Scientist: The target is a CATRA-Associated Small Protein domain-containing protein from Streptomyces: MNDDRWARAAEDALTVLELLPDMEATPQEWARVEQLLATAVETAADRRDAEALTAAIREVKDLTGAYHGPARLPEQPPQPPGPPVLDRIPKLVQKIGRLLPGSDA

The starting design is a 75-residue minibinder: MKEVQRLVGKARFYYNADSPDPERDRREAIRFYAEAAKYALRRGDEKGLRYVLAFLEDPRDDEAFLREVRRAARQ

Predicted structure:
């Protein structure tokens, strides 16, 4: 039962993590994403806490899925993620992927 | 995938609106999700389509989403 919930949370997290390099967000949004990856996502993965992982990834999606309409005047334009986010992605993908059922095959 | 990301952002804005007519906002959100999916499909943008599906979180919306995608494909 918990493995099914974990597998779904982990697969959603992997999908979002693999999409992040192709996304754009403001530098402030990326800084928050980095914090989430370094704390909430990593901790949820370490604990195999499906609910916490889902919540953390939802917050990442909220930040990177935010609408930046033409009427908005951001101090900095949306941009791809920088090294702090990019460097964390492969490590988290490997960590979470190793926790999926059947990943040992 | 930038245009797909923009349309999904609009969909999420409506989906999460705290308004007096949440069902109308939900329908608008689904139309934007479907528009994003149509855009991705026309361009063969598999990552874009995965993006739309990752953000369409509630399985209860799947039938409405698919209906809107089919309508958009027929023009």
């Amino acid at each position: 039962m918990n493995d099914d919930r974990w597998a779904r949370a982990a697969e959603d997290a992997l999908t979002v993590l693999e999409l992040l390099p192709d996304m754009e967000a403001t530098p402030q949004e990326w800084a928050r994403v980095e914090q989430l990856l370094a704390t909430a996502v990593e901790t949820a993965a370490d604990r195999r806490d499906a609910e916490a992982l889902t919540a953390a990834i939802r917050e990442v999606k909220d930040l990177t899925g935010a609408y930046h309409g033409p009427a908005r005047l951001p101090e900095q334009p949306p941009q791809p993620p920088g090294p702090p986010v990019l460097d964390r992605i492969p490590k988290l993908v490997q960590k979470i992927g190793r926790l999926l059922p059947g990943s040992d095959a | 995938m930038k245009e797909v990301q923009r349309l999904v952002g609009k969909a999420r804005f409506y989906y999460n609106a705290d308004s007096p007519d949440p069902e109308r906002d939900r329908r608008e959100a689904i139309r934007f999700y479907a528009e994003a999916a149509k855009y991705a499909l026309r361009r063969g943008d598999e990552k874009g389509l995965r993006y739309v599906l990752a953000f369409l979180e509630d399985p209860r919306d799947d039938e409405a989403f698919l209906r809107e995608v089919r309508r958009a494909a027929r023009q």

How does it sit?

Colleague: Its first and third helices face the target. Helix 1 reaches the target's Met23, Glu24 and the stretch from Asp62 to Tyr67. Helix 3 covers target Leu19 and Met23, with salt bridges alongside. These structures are models, and every verdict on binding is a prediction drawn from them, not a measurement.

Scientist: The first round is Y51L, in helix 3. True or false: it binds about as well as the start?

Colleague: False; it is predicted to bind better. Tyrosine and leucine both rest against target Leu19 and Met23, so the partners alone don't explain it. Perhaps the smaller aliphatic side chain fits that hydrophobic patch more easily. This becomes the baseline.

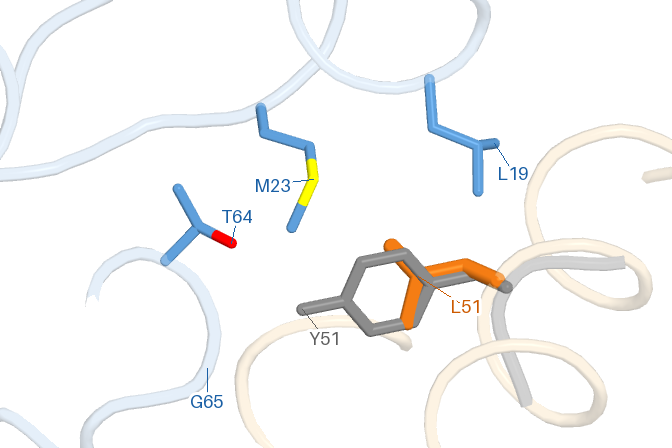
Y51L beside target Leu19, Met23, Thr64 and Gly65, with the old side chain gray, the new one orange and target residues blue. Each close-up shows one of several predicted models, with close polar atoms joined by dashes; the discussion ignores those that don't recur across predictions.

Scientist: Describe the change in predicted affinity from D58E, in a binder loop.

Colleague: It holds steady, so the baseline stays. The aspartate touches target Arg58 and Lys61, forming a salt bridge with the former, but lies near the like-charged target Asp62. Glutamate makes no lasting contact. Losing an attraction and a repulsion together may even out.

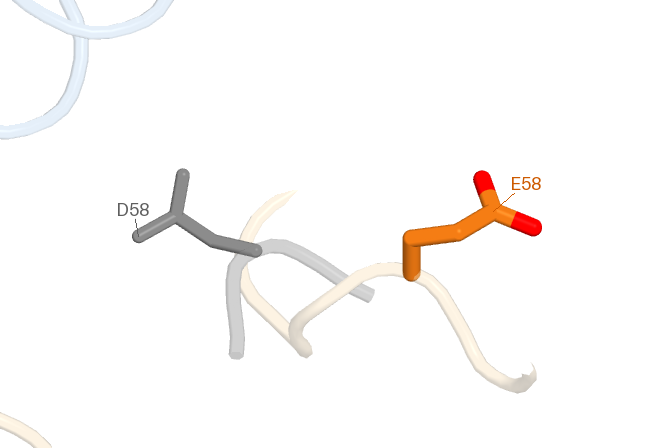
D58E, with the old binder laid onto the new pose.

Scientist: Does R50Y, in helix 3, reduce affinity?

Colleague: Yes, in the prediction. Arginine pairs with target Glu18, whereas uncharged tyrosine only grazes target Leu19. Elsewhere, the salt bridge to target Arg58 passes from binder Asp58 to binder Glu57, which also nears target Asp62. The lost Glu18 pairing is the likeliest cost, and arginine stays.

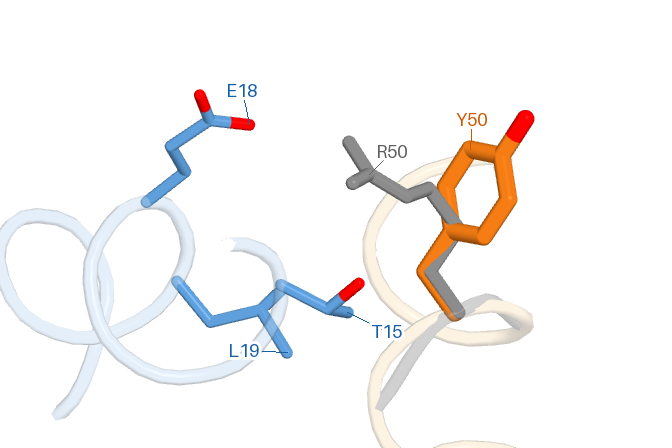
R50Y with target Thr15, Glu18 and Leu19.

Scientist: Suppose I claim that R6F, in helix 1, binds about as well as the baseline.

Colleague: The prediction agrees. Arginine has no steady partner, and phenylalanine settles against target Tyr67. Aromatic rings often pack well together, but this added contact brings no evident gain, and the swap isn't kept.

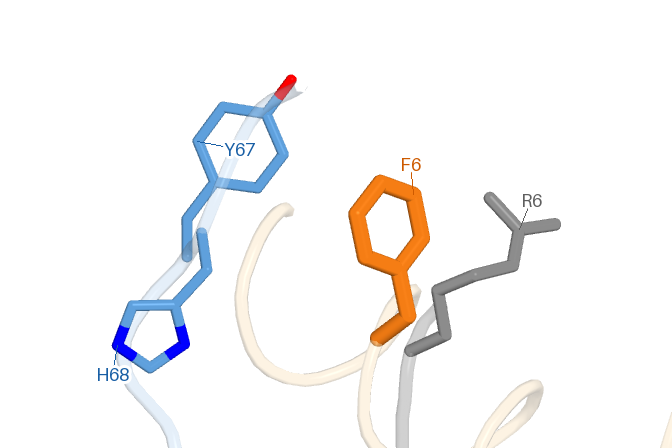
R6F with target Tyr67 and His68.

Scientist: What happens to predicted affinity with K10R, further along that helix?

Colleague: It stays about level. Both long, positive side chains lie against target Tyr67 and seem to do the same job. The baseline keeps lysine.

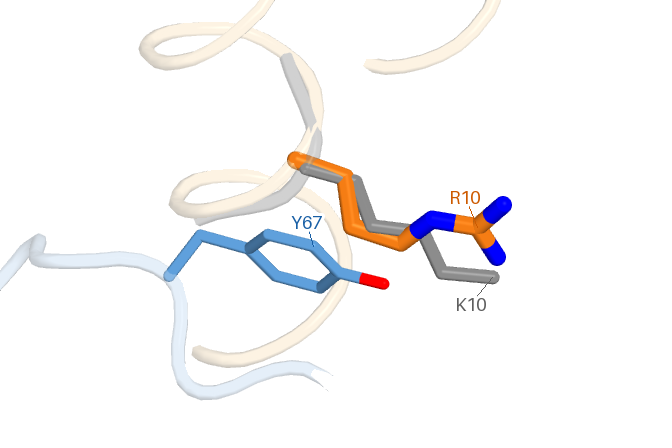
K10R beside target Tyr67.

Scientist: Does G9A, next door, weaken binding?

Colleague: No, it raises predicted affinity. Glycine only brushes target Gly65, Ala66 and Tyr67, while alanine sits firmly against Gly65 and Tyr67. Its methyl group plausibly fills a small gap, and alanine also favors a helix more than glycine does. G9A joins Y51L in the baseline.

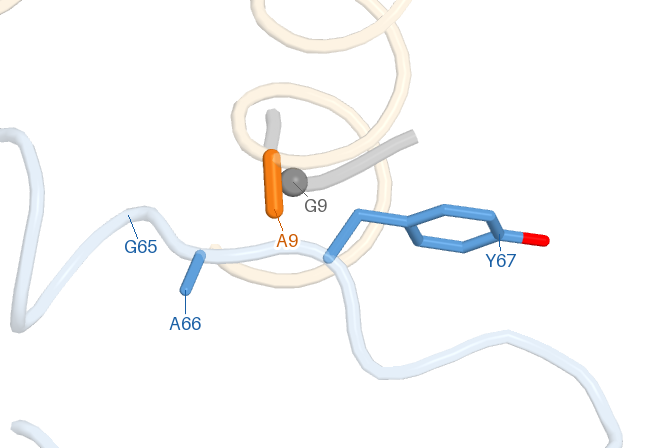
G9A with target Gly65, Ala66 and Tyr67.

Scientist: D58E comes up again on this baseline. True or false: the two bind about equally?

Colleague: True, as modelled. Here the aspartate forms salt bridges with target Arg58 and Lys61, still close to target Asp62, and glutamate holds on to none of them. Binder Arg12 also leaves target Lys61, while binder Arg60 escapes the like charge of target Arg58. Losses and relief may again balance, and the swap is set aside.

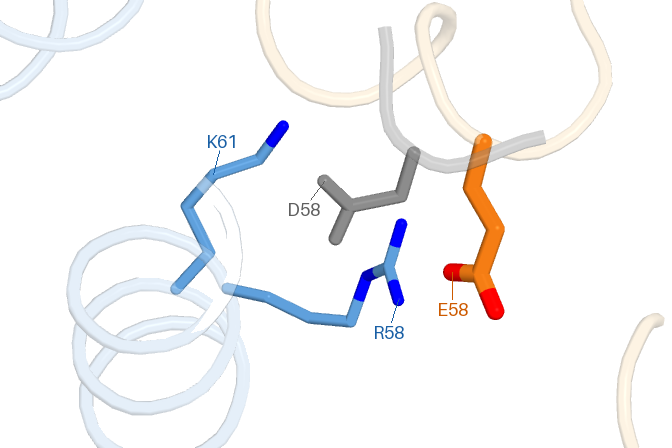
D58E with target Arg58 and Lys61.

Scientist: How does predicted affinity respond to Q5M, in helix 1?

Colleague: It falls. Glutamine lies against target Met23 and hydrogen-bonds to the backbone of target Glu24 and Thr64. Methionine is similar in size but lacks the amide, and it merely skims target Thr64 and Gly65. Those backbone groups appear to need a polar partner, so glutamine stays.

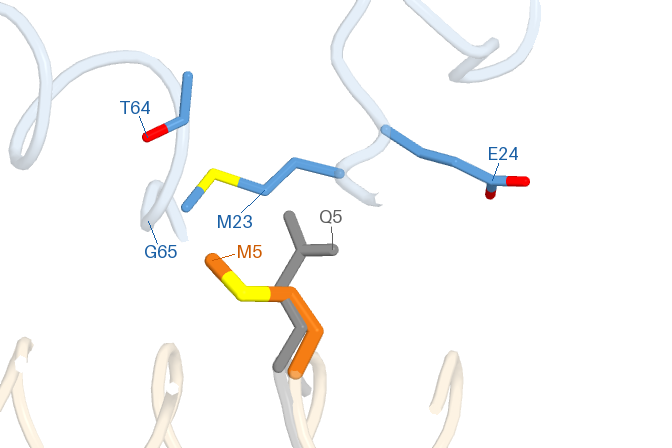
Q5M with target Met23, Glu24, Thr64 and Gly65.

Scientist: Does E57P, in the loop after helix 3, lower affinity?

Colleague: No, predicted affinity rises greatly. The contacts don't explain it: glutamate hardly touches target Asp12 and Lys61, and proline has no steady partner. Binder Asp58 even loses its salt bridges to target Arg58 and Lys61, and binder Arg12 comes away from that lysine. Proline restricts the backbone, so it may hold the loop in a helpful shape. E57P enters the baseline.

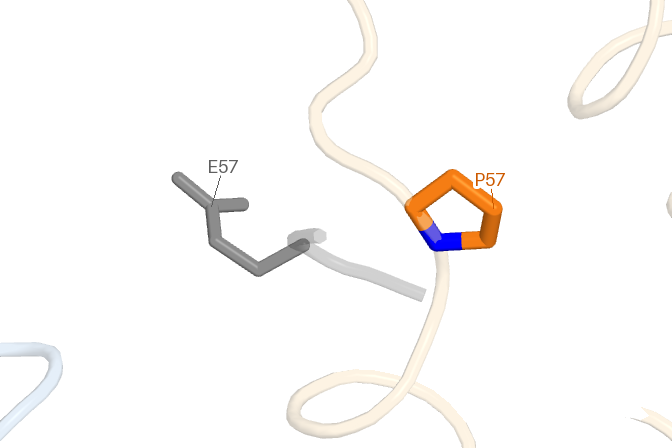
E57P, with the old binder superimposed on the new pose.

Scientist: This round's claim is that R12K, in helix 1, binds about like the baseline.

Colleague: False; it is predicted to bind far worse. Lysine keeps the salt bridge to target Asp62 and also presses against that residue, so no lost contact accounts for the drop. Arginine's longer reach and flat guanidinium group may give better pairing geometry. Arginine is retained.

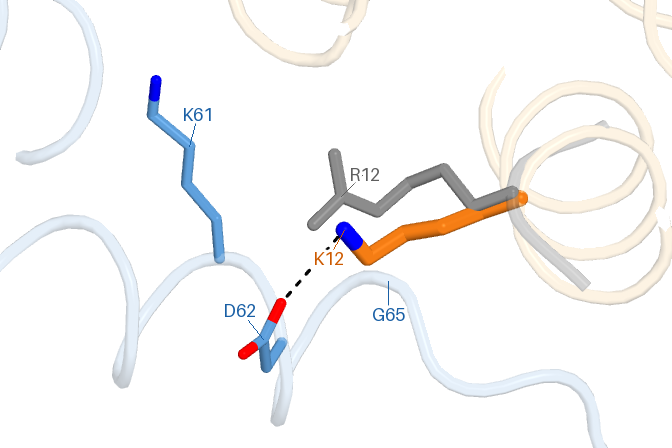
R12K with target Lys61, Asp62 and Gly65.

Scientist: Describe the effect of L51Y, which restores the original helix 3 residue.

Colleague: Predicted affinity falls. Either residue contacts target Leu19 and Met23, but with tyrosine, binder Ala9 loses its packing against target Gly65. The bulkier ring may shift how the binder sits. This agrees with the first round, and leucine stays.

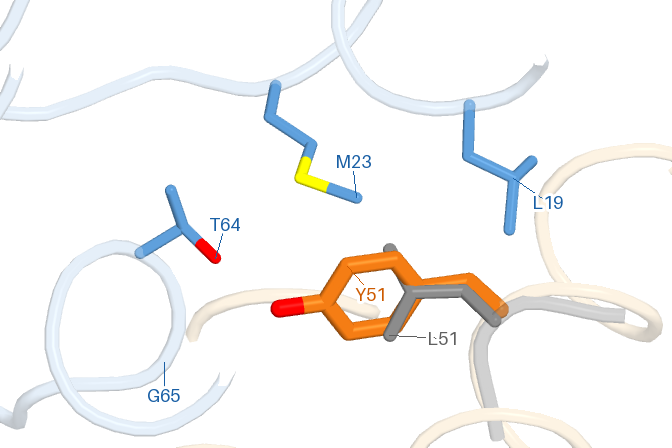
L51Y with target Leu19, Met23, Thor64 and Gly65.

Scientist: Does Q5H cost affinity?

Colleague: Yes, the predicted loss is large, and the baseline stands. Histidine keeps glutamine's contact with target Met23 and its hydrogen bond to the target's Thr64 backbone, but misses the one to Glu24. Methionine loses that bond too, suggesting that bridging both sites matters. Why histidine fares so badly while keeping more contacts is unclear.

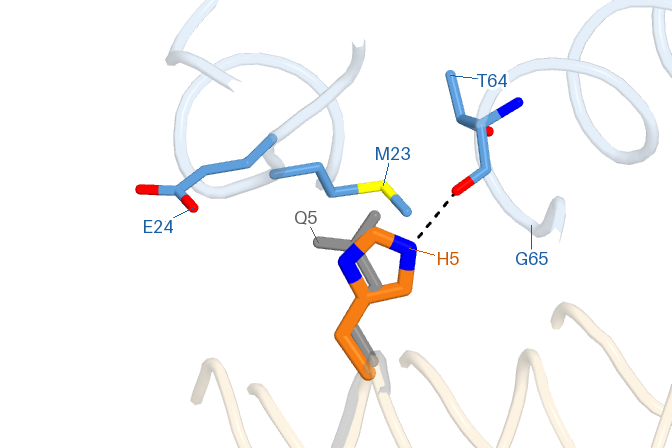
Q5H with target Met23, Glu24, Thr64 and Gly65.

Scientist: True or false: A9L and the baseline bind about equally?

Colleague: False; computed binding is far weaker. Leucine touches target Gly65 and Tyr67, as alanine does, and adds Ala66, but binder Phe55 loses contact with target Gly65. A large side chain probably crowds this close approach. Alanine stays.

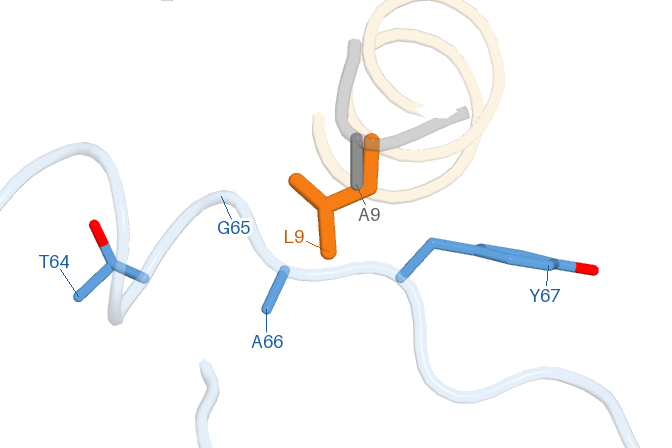
A9L with target Thr64, Gly65, Ala66 and Tyr67.

Scientist: And how does predicted affinity change with A9N?

Colleague: It drops, so this isn't kept either. Asparagine preserves alanine's contacts, adds target Ala66 and hydrogen-bonds to the backbone of target Thr64 and Ala66. Those bonds may not repay the extra bulk and the cost of stripping water from an amide.

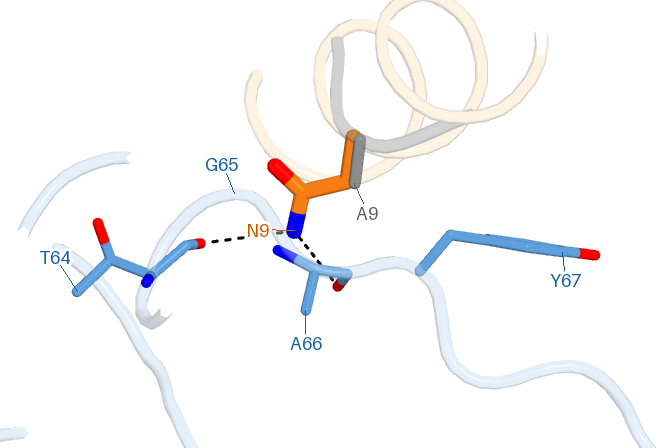
A9N with target Thr64, Gly65, Ala66 and Tyr67.

Scientist: Does R12D reduce affinity?

Colleague: Yes, sharply, by the prediction. The salt bridge to target Asp62 disappears, and aspartate scarcely reaches target Gly65. Binder Ala9 also loses its hold on that glycine, though binder Arg60 moves clear of the like-charged target Arg8. A short, negative side chain seems a poor match for an acidic partner. The baseline is unchanged.

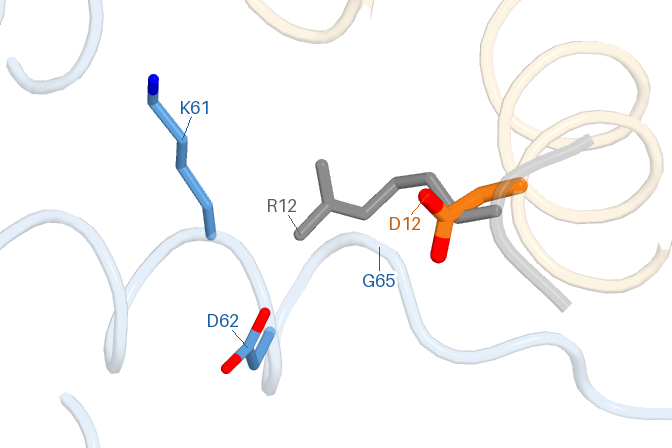
R12D with target Lys61, Asp62 and Gly65.

Scientist: What does R12H do to predicted affinity?

Colleague: It falls steeply. Histidine, shorter and mostly neutral, offers target Asp62 a hydrogen bond in place of the salt bridge. Taken with lysine and aspartate, this suggests that both arginine's charge and its shape matter, and it stays.

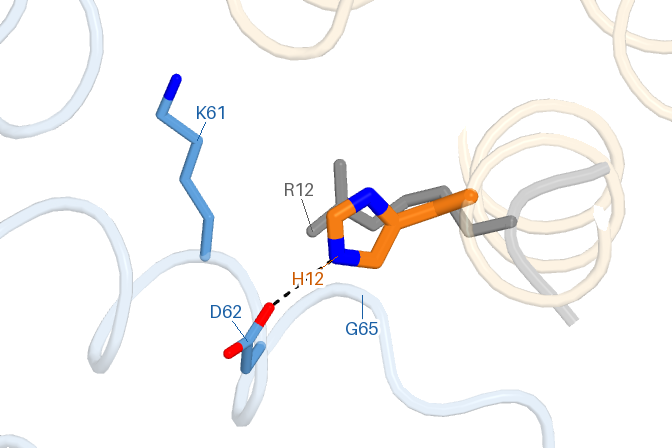
R12H with target Lys61, Asp62 and Gly65.

Scientist: Which design comes out best overall?

Colleague: Y51L+G9A+E57P, which is predicted to bind far better than the start, with a confidently modelled interface: MKEVQRLVAKARFYYNADSPDPERDRREAIRFYAEAAKYALRRGDEKGLRLVLAFLPDPRDDEAFLREVRRAARQ

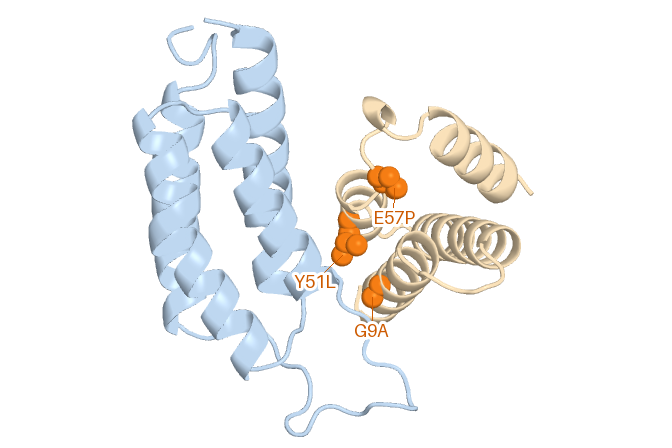
The final complex, with the target pale blue, the binder pale orange and the side chains changed by Y51L+G9A+E57P as orange spheres.

Scientist: So what does this target want from a binder?

Colleague: On binder helix 1, the predictions favor Arg12 paired with target Asp62, Gln5 bridging the target backbone at Glu24 and Thr64, and a small Ala9 against target Gly65 and Tyr67. On helix 3, they favor aliphatic Leu51 over target Leu19 and Met23, and positive Arg50 opposite target Glu18. In the following loop they favor Pro57, possibly for its backbone shape.

Binder Lys2 and Lys47 also form salt bridges, to target Glu24 and Asp22 respectively, and binder Phe13 and Phe55 add packing, though no round tests them.

The predictions argue against replacing the binder's Arg12, even with lysine, or its Gln5, and against tyrosine at 50 or 51 or side chains bulkier than alanine at 9. Extra contacts alone are a poor guide: those gained at binder position 6 leave predicted affinity level, and those from larger residues at 9 come with a loss.